Biochemist: What surface of the target does the binder cover, and what are the starting sequences?

Structural biologist: It covers several strands and adjoining loops, mixing hydrophobic and basic side chains, on a T9SS type A sorting domain-containing protein from Dinghuibacter.

The target is: MAPHRLYAQTSPLPNPDESEKVVKVYPVPAVTFVNFEFQKDYDKSNSLVIYNFIGKKVYETVSMPAKLTLNVSDYYRGLYIYQVRNKTGEIIDSGKFLVTK

The starting binder, a nanobody, is: QVQLVESGGGLVQSGDSLRLSCTASGRTSGIVSMGWYRQAPGKRRELVADILITGITFYADSVKGRFTISRDNTKDTVYLQMNSLKPEDTAVYYCNAYDQEEFEEYWGKGTQVTVSS

Predicted structure:
Amino acid sequence: MAPHRLYAQTSPLPNPDESEKVVKVYPVPAVTFVNFEFQKDYDKSNSLVIYNFIGKKVYETVSMPAKLTLNVSDYYRGLYIYQVRNKTGEIIDSGKFLVTK
Amino acid sequence: QVQLVESGGGLVQSGDSLRLSCTASGRTSGIVSMGWYRQAPGKRRELVADILITGITFYADSVKGRFTISRDNTKDTVYLQMNSLKPEDTAVYYCNAYDQEEFEEYWGKGTQVTVSS
């Protein structure tokens, strides 16, 4: 299976710049599981919402753990968008991830 | 199979506006997501804004209220209107698209936006 990405590969980002992301999402692409792991500013009242590519919610929790491991084995292959919000509803992190088979 | 071409970058002053455009060409019928990432020197590439084929939009918190993503009626061109620009917005902005029929992700070559104080 050929790699999907055509942009720059393999250069690790410096750790101080990675500290600006609140949540690390891995692996990307995900096959069976995807992890949402707080890198900083964890609060037990943070919420996570995941949307599929048509914008439908496929996952939601209002009290995510510092590391959430989500089983995606039954998810359709494709694009998903996540949003992490604090207790006042402000988005503190968002991004996209892929599910593959 | 799909090529993405960005335009509209440049050097501006704090408080100015810029509009970026990205045009997709080739086999675009399977594209379900188009949007913008940015990468400043020494930082990770971050999602700035995305628009789904359904018209639903997503924004990074740092740009919400200042940036607006839209697309033309053909759905092959997306725009990023960037208002109230700050030095922190300085980055290379990359157009990104995802094709759900072929399961392929595409990237533009990027356009530089530089905001001086």
């Amino acid at each position: 299976m050929a790699p999907h990405r055509l942009y720059a590969q393999t250069s690790p980002l410096p750790n101080p710049d990675e500290s600006e992301k609140v949540v690390k999402v891995y692996p990307v692409p995900a096959v069976t599981f995807v992890n949402f792991e707080f890198q900083k500013d964890y609060d037990k009242s943070n919420s996570l919402v995941i949307y599929n590519f048509i914008g439908k919610k496929v996952y939601e929790t209002v009290s995510m753990p510092a590391k959430l491991t989500l089983n995606v084995s039954d998810y359709y292959r494709g694009l998903y968008i996540y949003q992490v919000r604090n207790k006042t509803g402000e988005i503190i992190d968002s991004g996209k991830f892929l599910v593959t088979k | 199979q799909v090529q993405l071409v960005e335009s509209g970058g440049g050097l501006v002053q704090s408080g100015d506006s810029l509009r970026l455009s990205c045009t997709a060409s080739g086999r675009t019928s399977g594209i379900v997501s188009m949007g913008w990432y940015r990468q400043a020197p020494g930082k990770r590439r971050e999602l700035v804004a995305d628009i789904l084929i359904t018209g639903i939009t997503f924004y990074a918190d740092s740009v919400k209220g200042r940036f607006t993503i839209s697309r033309d009626n053909t759905k092959d061109t997306v725009y990023l209107q960037m208002n109230s620009l700050k030095p922190e917005d300085t980055a290379v902005y990359y157009c990104n698209a995802y094709d759900q029929e072929e399961f392929e992700e595409y990237w533009g070559k990027g356009t530089q936006v530089t905001v001086s104080s």

Numbering runs sequentially along each chain, without an antibody scheme. The complexes are all modeled, so every structure and binding outcome is a prediction rather than a measurement. Each mutant is built on the best binder so far, the working design, and compared with it.

Biochemist: Does the I56K mutant bind less well than the starting design?

Structural biologist: No, it is predicted to bind better. In CDR2, I56 rests against the target's G55. Lysine keeps that contact and, with a shift in pose, also reaches the target's Y51. Its long aliphatic stem plausibly suits the aromatic ring while leaving the charge in water. I56K enters the working design.

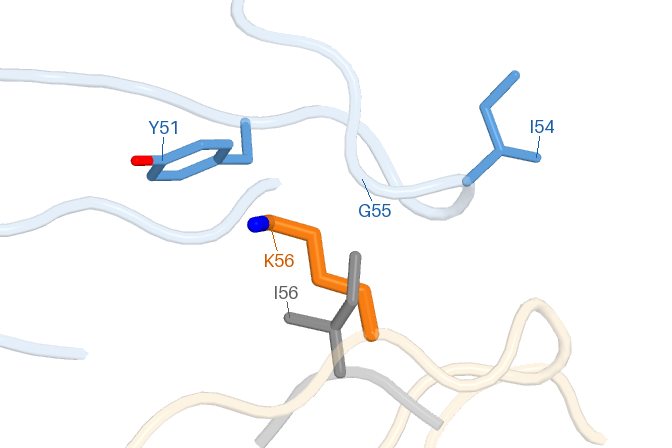
I56K beside target Y51, I54 and G55, with the old side chain gray, the new one orange and target residues blue. Throughout, dashed lines are the polar contacts of just the one model drawn; some don't hold up in repeat predictions, and the text doesn't count them.

Biochemist: Where does E101D land relative to the working design?

Structural biologist: On par, in the predictions. Neither acid makes a lasting target contact from this CDR3 position, so shortening it seems to matter little, although the pose moves. E101 stays.

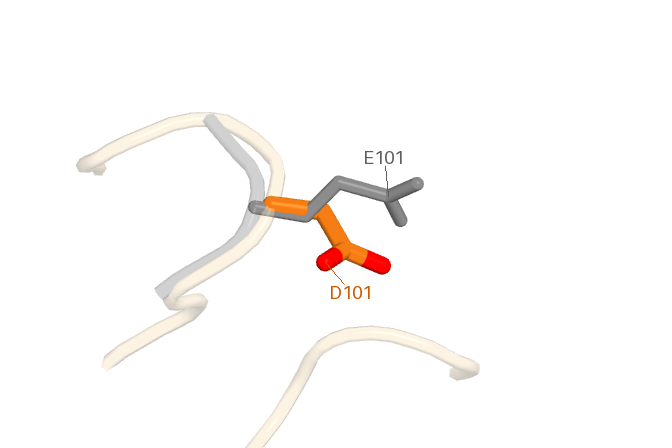
E101D, with no target residue close enough to draw.

Biochemist: Is V32D bad news for binding?

Structural biologist: Yes, the predicted loss is large. V32 in CDR1 lies against the target's F53. The mutant has no reliable pose, so its contacts are unknown, but a carboxylate is probably costly to strip of water beside a hydrophobic ring. Valine stays.

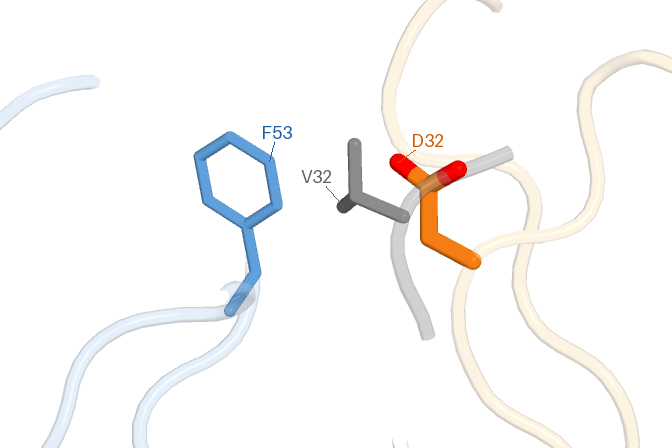
V32D beside target F53.

Biochemist: Would K56M/Y98F/F103E hurt the binder's grip?

Structural biologist: Yes, it is expected to weaken binding. The pose shifts, yet M56 still meets target Y51 and G55, and F98 in CDR3 still meets target L79 and L98. Also in CDR3, E103 keeps phenylalanine's contact with target R77 and adds a salt bridge. These contacts don't explain the loss, and no single mutation can be blamed. The set is dropped.

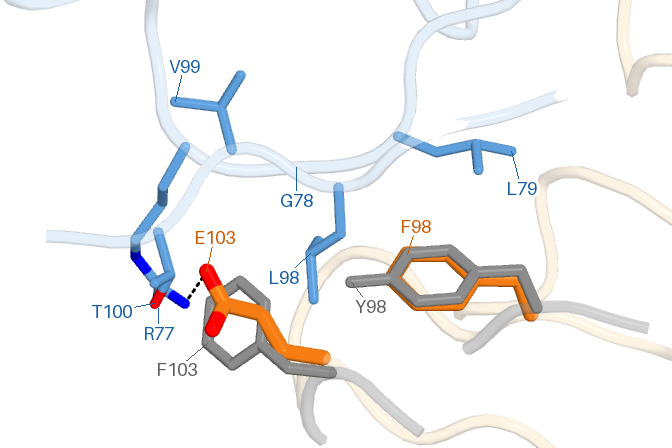
Y98F and F103E near target R77, G78, L79, L98, V99 and T100.

Biochemist: After Y98F alone, how well does the binder bind?

Structural biologist: Probably better than before, the models say. The ring stays on target L79 and L98, whose nonpolar side chains may prefer it without a hydroxyl. As the pose adjusts, the binder's F103 spreads from target R77 onto G78, L98 and T100, and its K64 leaves the similarly charged target R85. Y98F is kept. The previous loss therefore likely involves K56M, F103E or the combination.

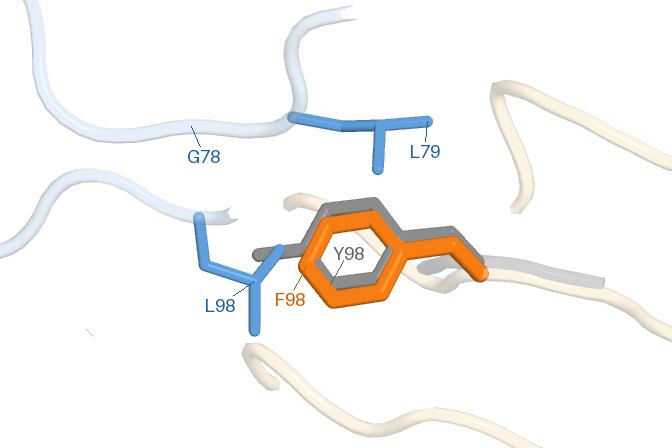
Y98F beside target G78, L79 and L98.

Biochemist: Would S33L disrupt binding?

Structural biologist: Yes, predicted binding falls. S33 in CDR1 hydrogen-bonds to target K96, whereas leucine lies against target K96 and L79. The pose shifts: the binder's Y37 gains a hydrogen bond to that lysine, but its R44, D50 and D61 lose packing against target K21, K96 and E90, respectively. Here the exchange apparently doesn't pay, and S33 stays.

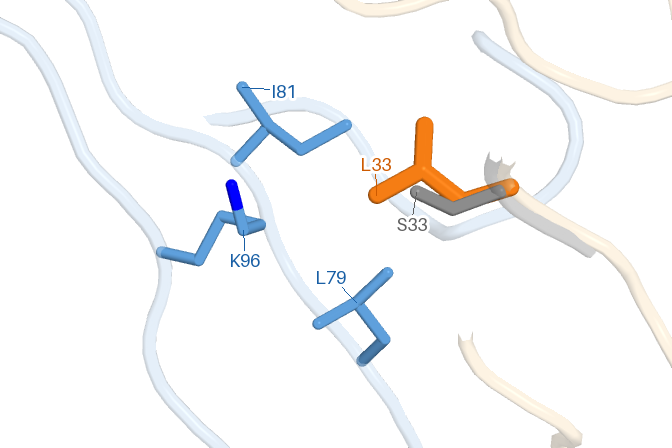
S33L beside target L79, I81 and K96.

Biochemist: Does the S33G mutant bind less well than the working design?

Structural biologist: Yes, less well, by prediction. Glycine gives up the hydrogen bond to target K96 and makes no steady contact in return. As with leucine, the pose moves and binder K64 comes near target R85. Both results suggest that the serine hydroxyl is useful in this design, which keeps it.

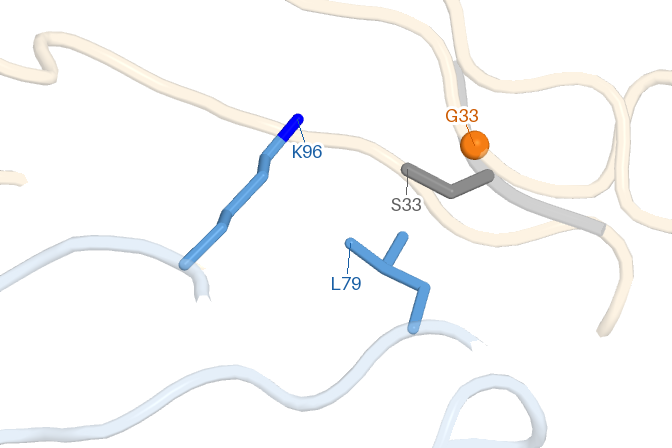
S33G near target L79 and K96.

Biochemist: Where does F103V land?

Structural biologist: Far below the working design in predicted binding. Phenylalanine spans target R77, G78, L98 and T100, while valine only grazes R77 and L98. A short, branched side chain seems unable to cover this patch, so the mutant is discarded.

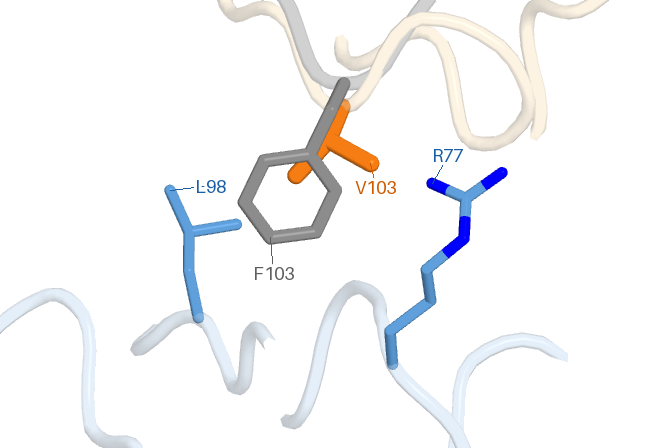
F103V near target R77 and L98.

Biochemist: Is F103D bad news?

Structural biologist: Yes, computed binding is weaker. Aspartate forms a salt bridge with target R77 and touches L98, but loses the target's G78 and T100. The charge pair may explain why the loss is smaller than valine's, though it doesn't appear to replace the ring. F103 stays.

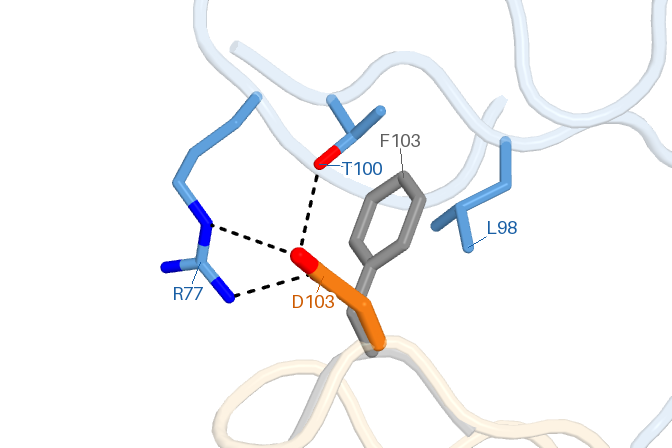
F103D near target R77, L98 and T100.

Biochemist: Would V32D/L52Q/Q100T hurt the grip?

Structural biologist: Yes, the models weaken it greatly, and the binder adopts a different pose. Residue 32 moves from target F53 to L79. In CDR2, L52 covers target F53 and I81, but glutamine retains only F53. In CDR3, Q100 touches target F53 and hydrogen-bonds to the R77 backbone, whereas threonine sits on target L79 and L98. V32D is severely damaging alone in the earlier prediction, so the other mutations can't be judged. None is kept.

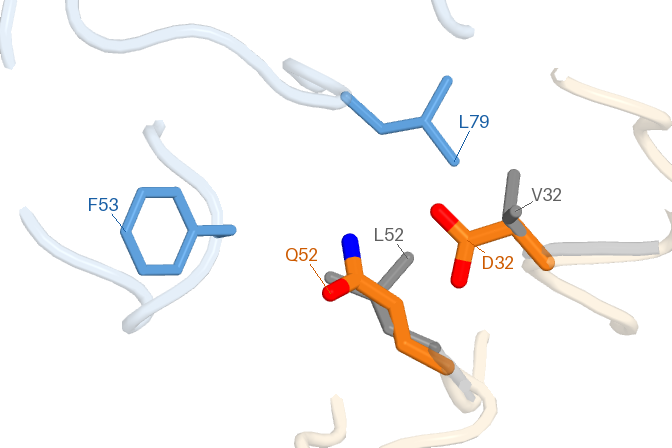
L52Q and V32D near target F53 and L79.

Biochemist: After F103Y, how well does it bind?

Structural biologist: Probably less well than before, in the models. Tyrosine retains target R77, G78 and L98 but loses T100. Even with the binder's Q100 gaining a hydrogen bond to the target's L79 backbone, the added hydroxyl seems to fit poorly, and the pose shifts. Phenylalanine remains.

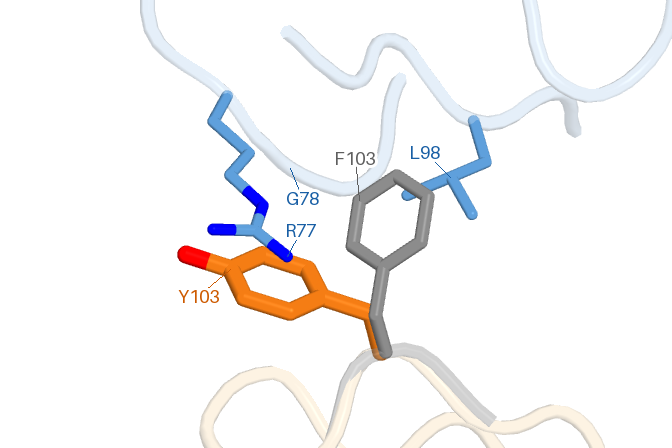
F103Y beside target R77, G78 and L98.

Biochemist: Would F103H disrupt binding?

Structural biologist: Yes, it is predicted to weaken it. Histidine keeps target R77 and L98 but lets go of G78 and T100. Its smaller, more polar ring presumably covers the patch less well, so F103 is again retained.

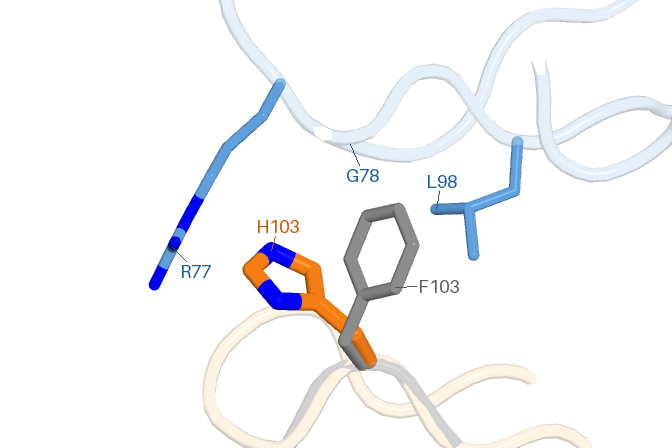
F103H near target R77, G78 and L98.

Biochemist: Does the Y59A mutant bind less well than the working design?

Structural biologist: No, it is expected to bind about as well. Tyrosine and alanine alike only brush target I91 from this CDR2 position, suggesting that the ring contributes little to the interface. Y59 stays.

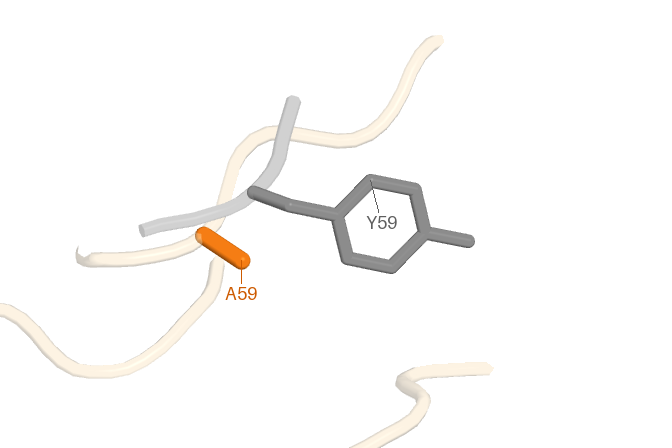
Y59A, with no target residue near enough to be shown.

Biochemist: Where does N96F land?

Structural biologist: Far below the working design, the predictions say. The binder's N96, in CDR3, hydrogen-bonds to the target's K96. Phenylalanine can only press against that lysine, probably crowding it while depriving its charged tip of a polar partner. Asparagine stays.

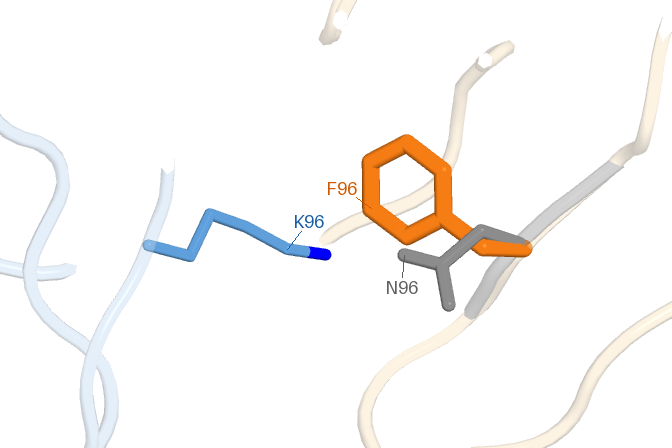
N96F beside target K96.

Biochemist: Is I53Y/Q100N/F103E bad news?

Structural biologist: No, neither good nor bad for predicted binding. In CDR2, I53 hardly reaches target F53, while tyrosine lies against both F53 and I54. N100 keeps glutamine's contact with target F53, adds G78, and hydrogen-bonds with target R77 and the L79 backbone. E103 loses target G78 but keeps L98, forms a salt bridge with R77 and hydrogen-bonds to the target's T100. Gains elsewhere may offset losing the ring, though nothing isolates them. The working design is unchanged.

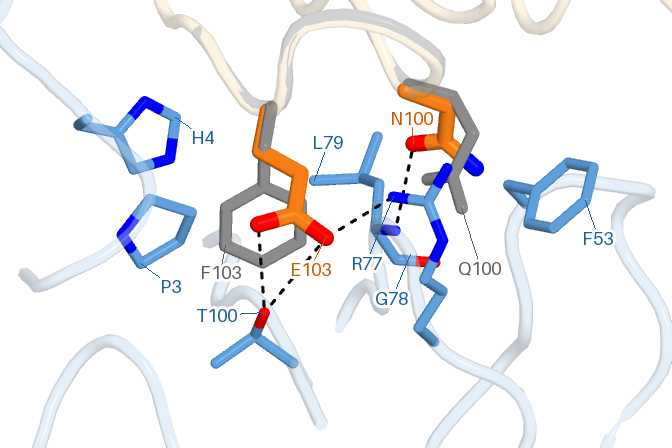
F103E and Q100N near target F53, R77, G78, L79 and T100.

Biochemist: Would S33L/I53Y/Q100N hurt the grip?

Structural biologist: No, it is predicted to improve it. L33 trades serine's hydrogen bond for packing on target L79, I81 and K96, and the binder's Y37 hydrogen-bonds to that lysine. Y53 again covers target F53 and I54. N100 touches target F53 and hydrogen-bonds with R77 and the L79 backbone, while the binder's E101 gains a backbone hydrogen bond to R77 in the shifted pose. S33L is unfavorable alone, so either its partners outweigh it or they let it fit better. All three are kept, without individual credit.

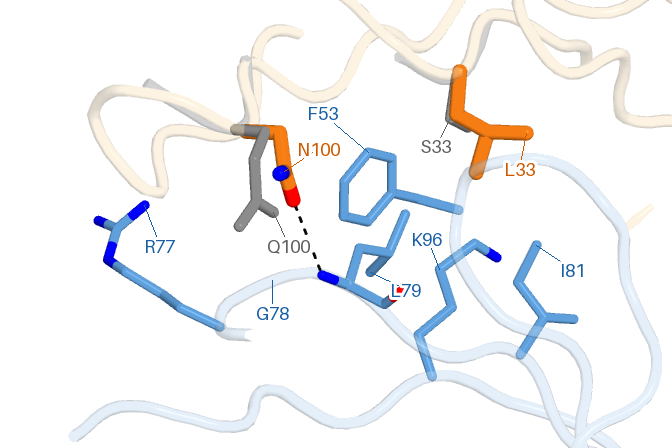
Q100N and S33L near target F53, R77, G78, L79, I81 and K96.

Biochemist: Which design is best overall?

Structural biologist: That last one, carrying S33L/I53Y/I56K/Y98F/Q100N. It has a confidently modeled interface and is predicted to bind far better than the start.

Its sequence is: QVQLVESGGGLVQSGDSLRLSCTASGRTSGIVLMGWYRQAPGKRRELVADILYTGKTFYADSVKGRFTISRDNTKDTVYLQMNSLKPEDTAVYYCNAFDNEEFEEYWGKGTQVTVSS

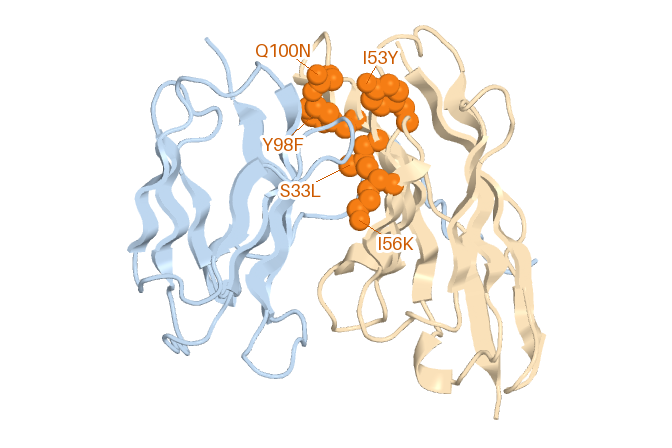
The whole final complex, with the target pale blue, the binder pale orange and side chains that differ from the start as orange spheres.

Biochemist: What does this target want from a binder?

Structural biologist: The predictions favor nonpolar cover for the target's F53, L79, I81 and L98, supplied by the binder's V32, L52 and F98. At binder position 103, phenylalanine beats every single substitution tried against the target's R77, G78 and L98 patch. At 56, lysine is favored over isoleucine beside target Y51.

They also favor polar partners for target K96, notably the binder's N96, with D50 providing a salt bridge. The binder's L33, Y53 and N100 are supported as a set, combining hydrophobic packing with backbone hydrogen bonds. Binder positions 59 and 101 tolerate the changes tried.

The models argue against aspartate at binder position 32, a bulky ring at 96, replacing S33 with glycine or leucine on its own, and swapping F103 for something smaller or more polar, even when that buys a salt bridge.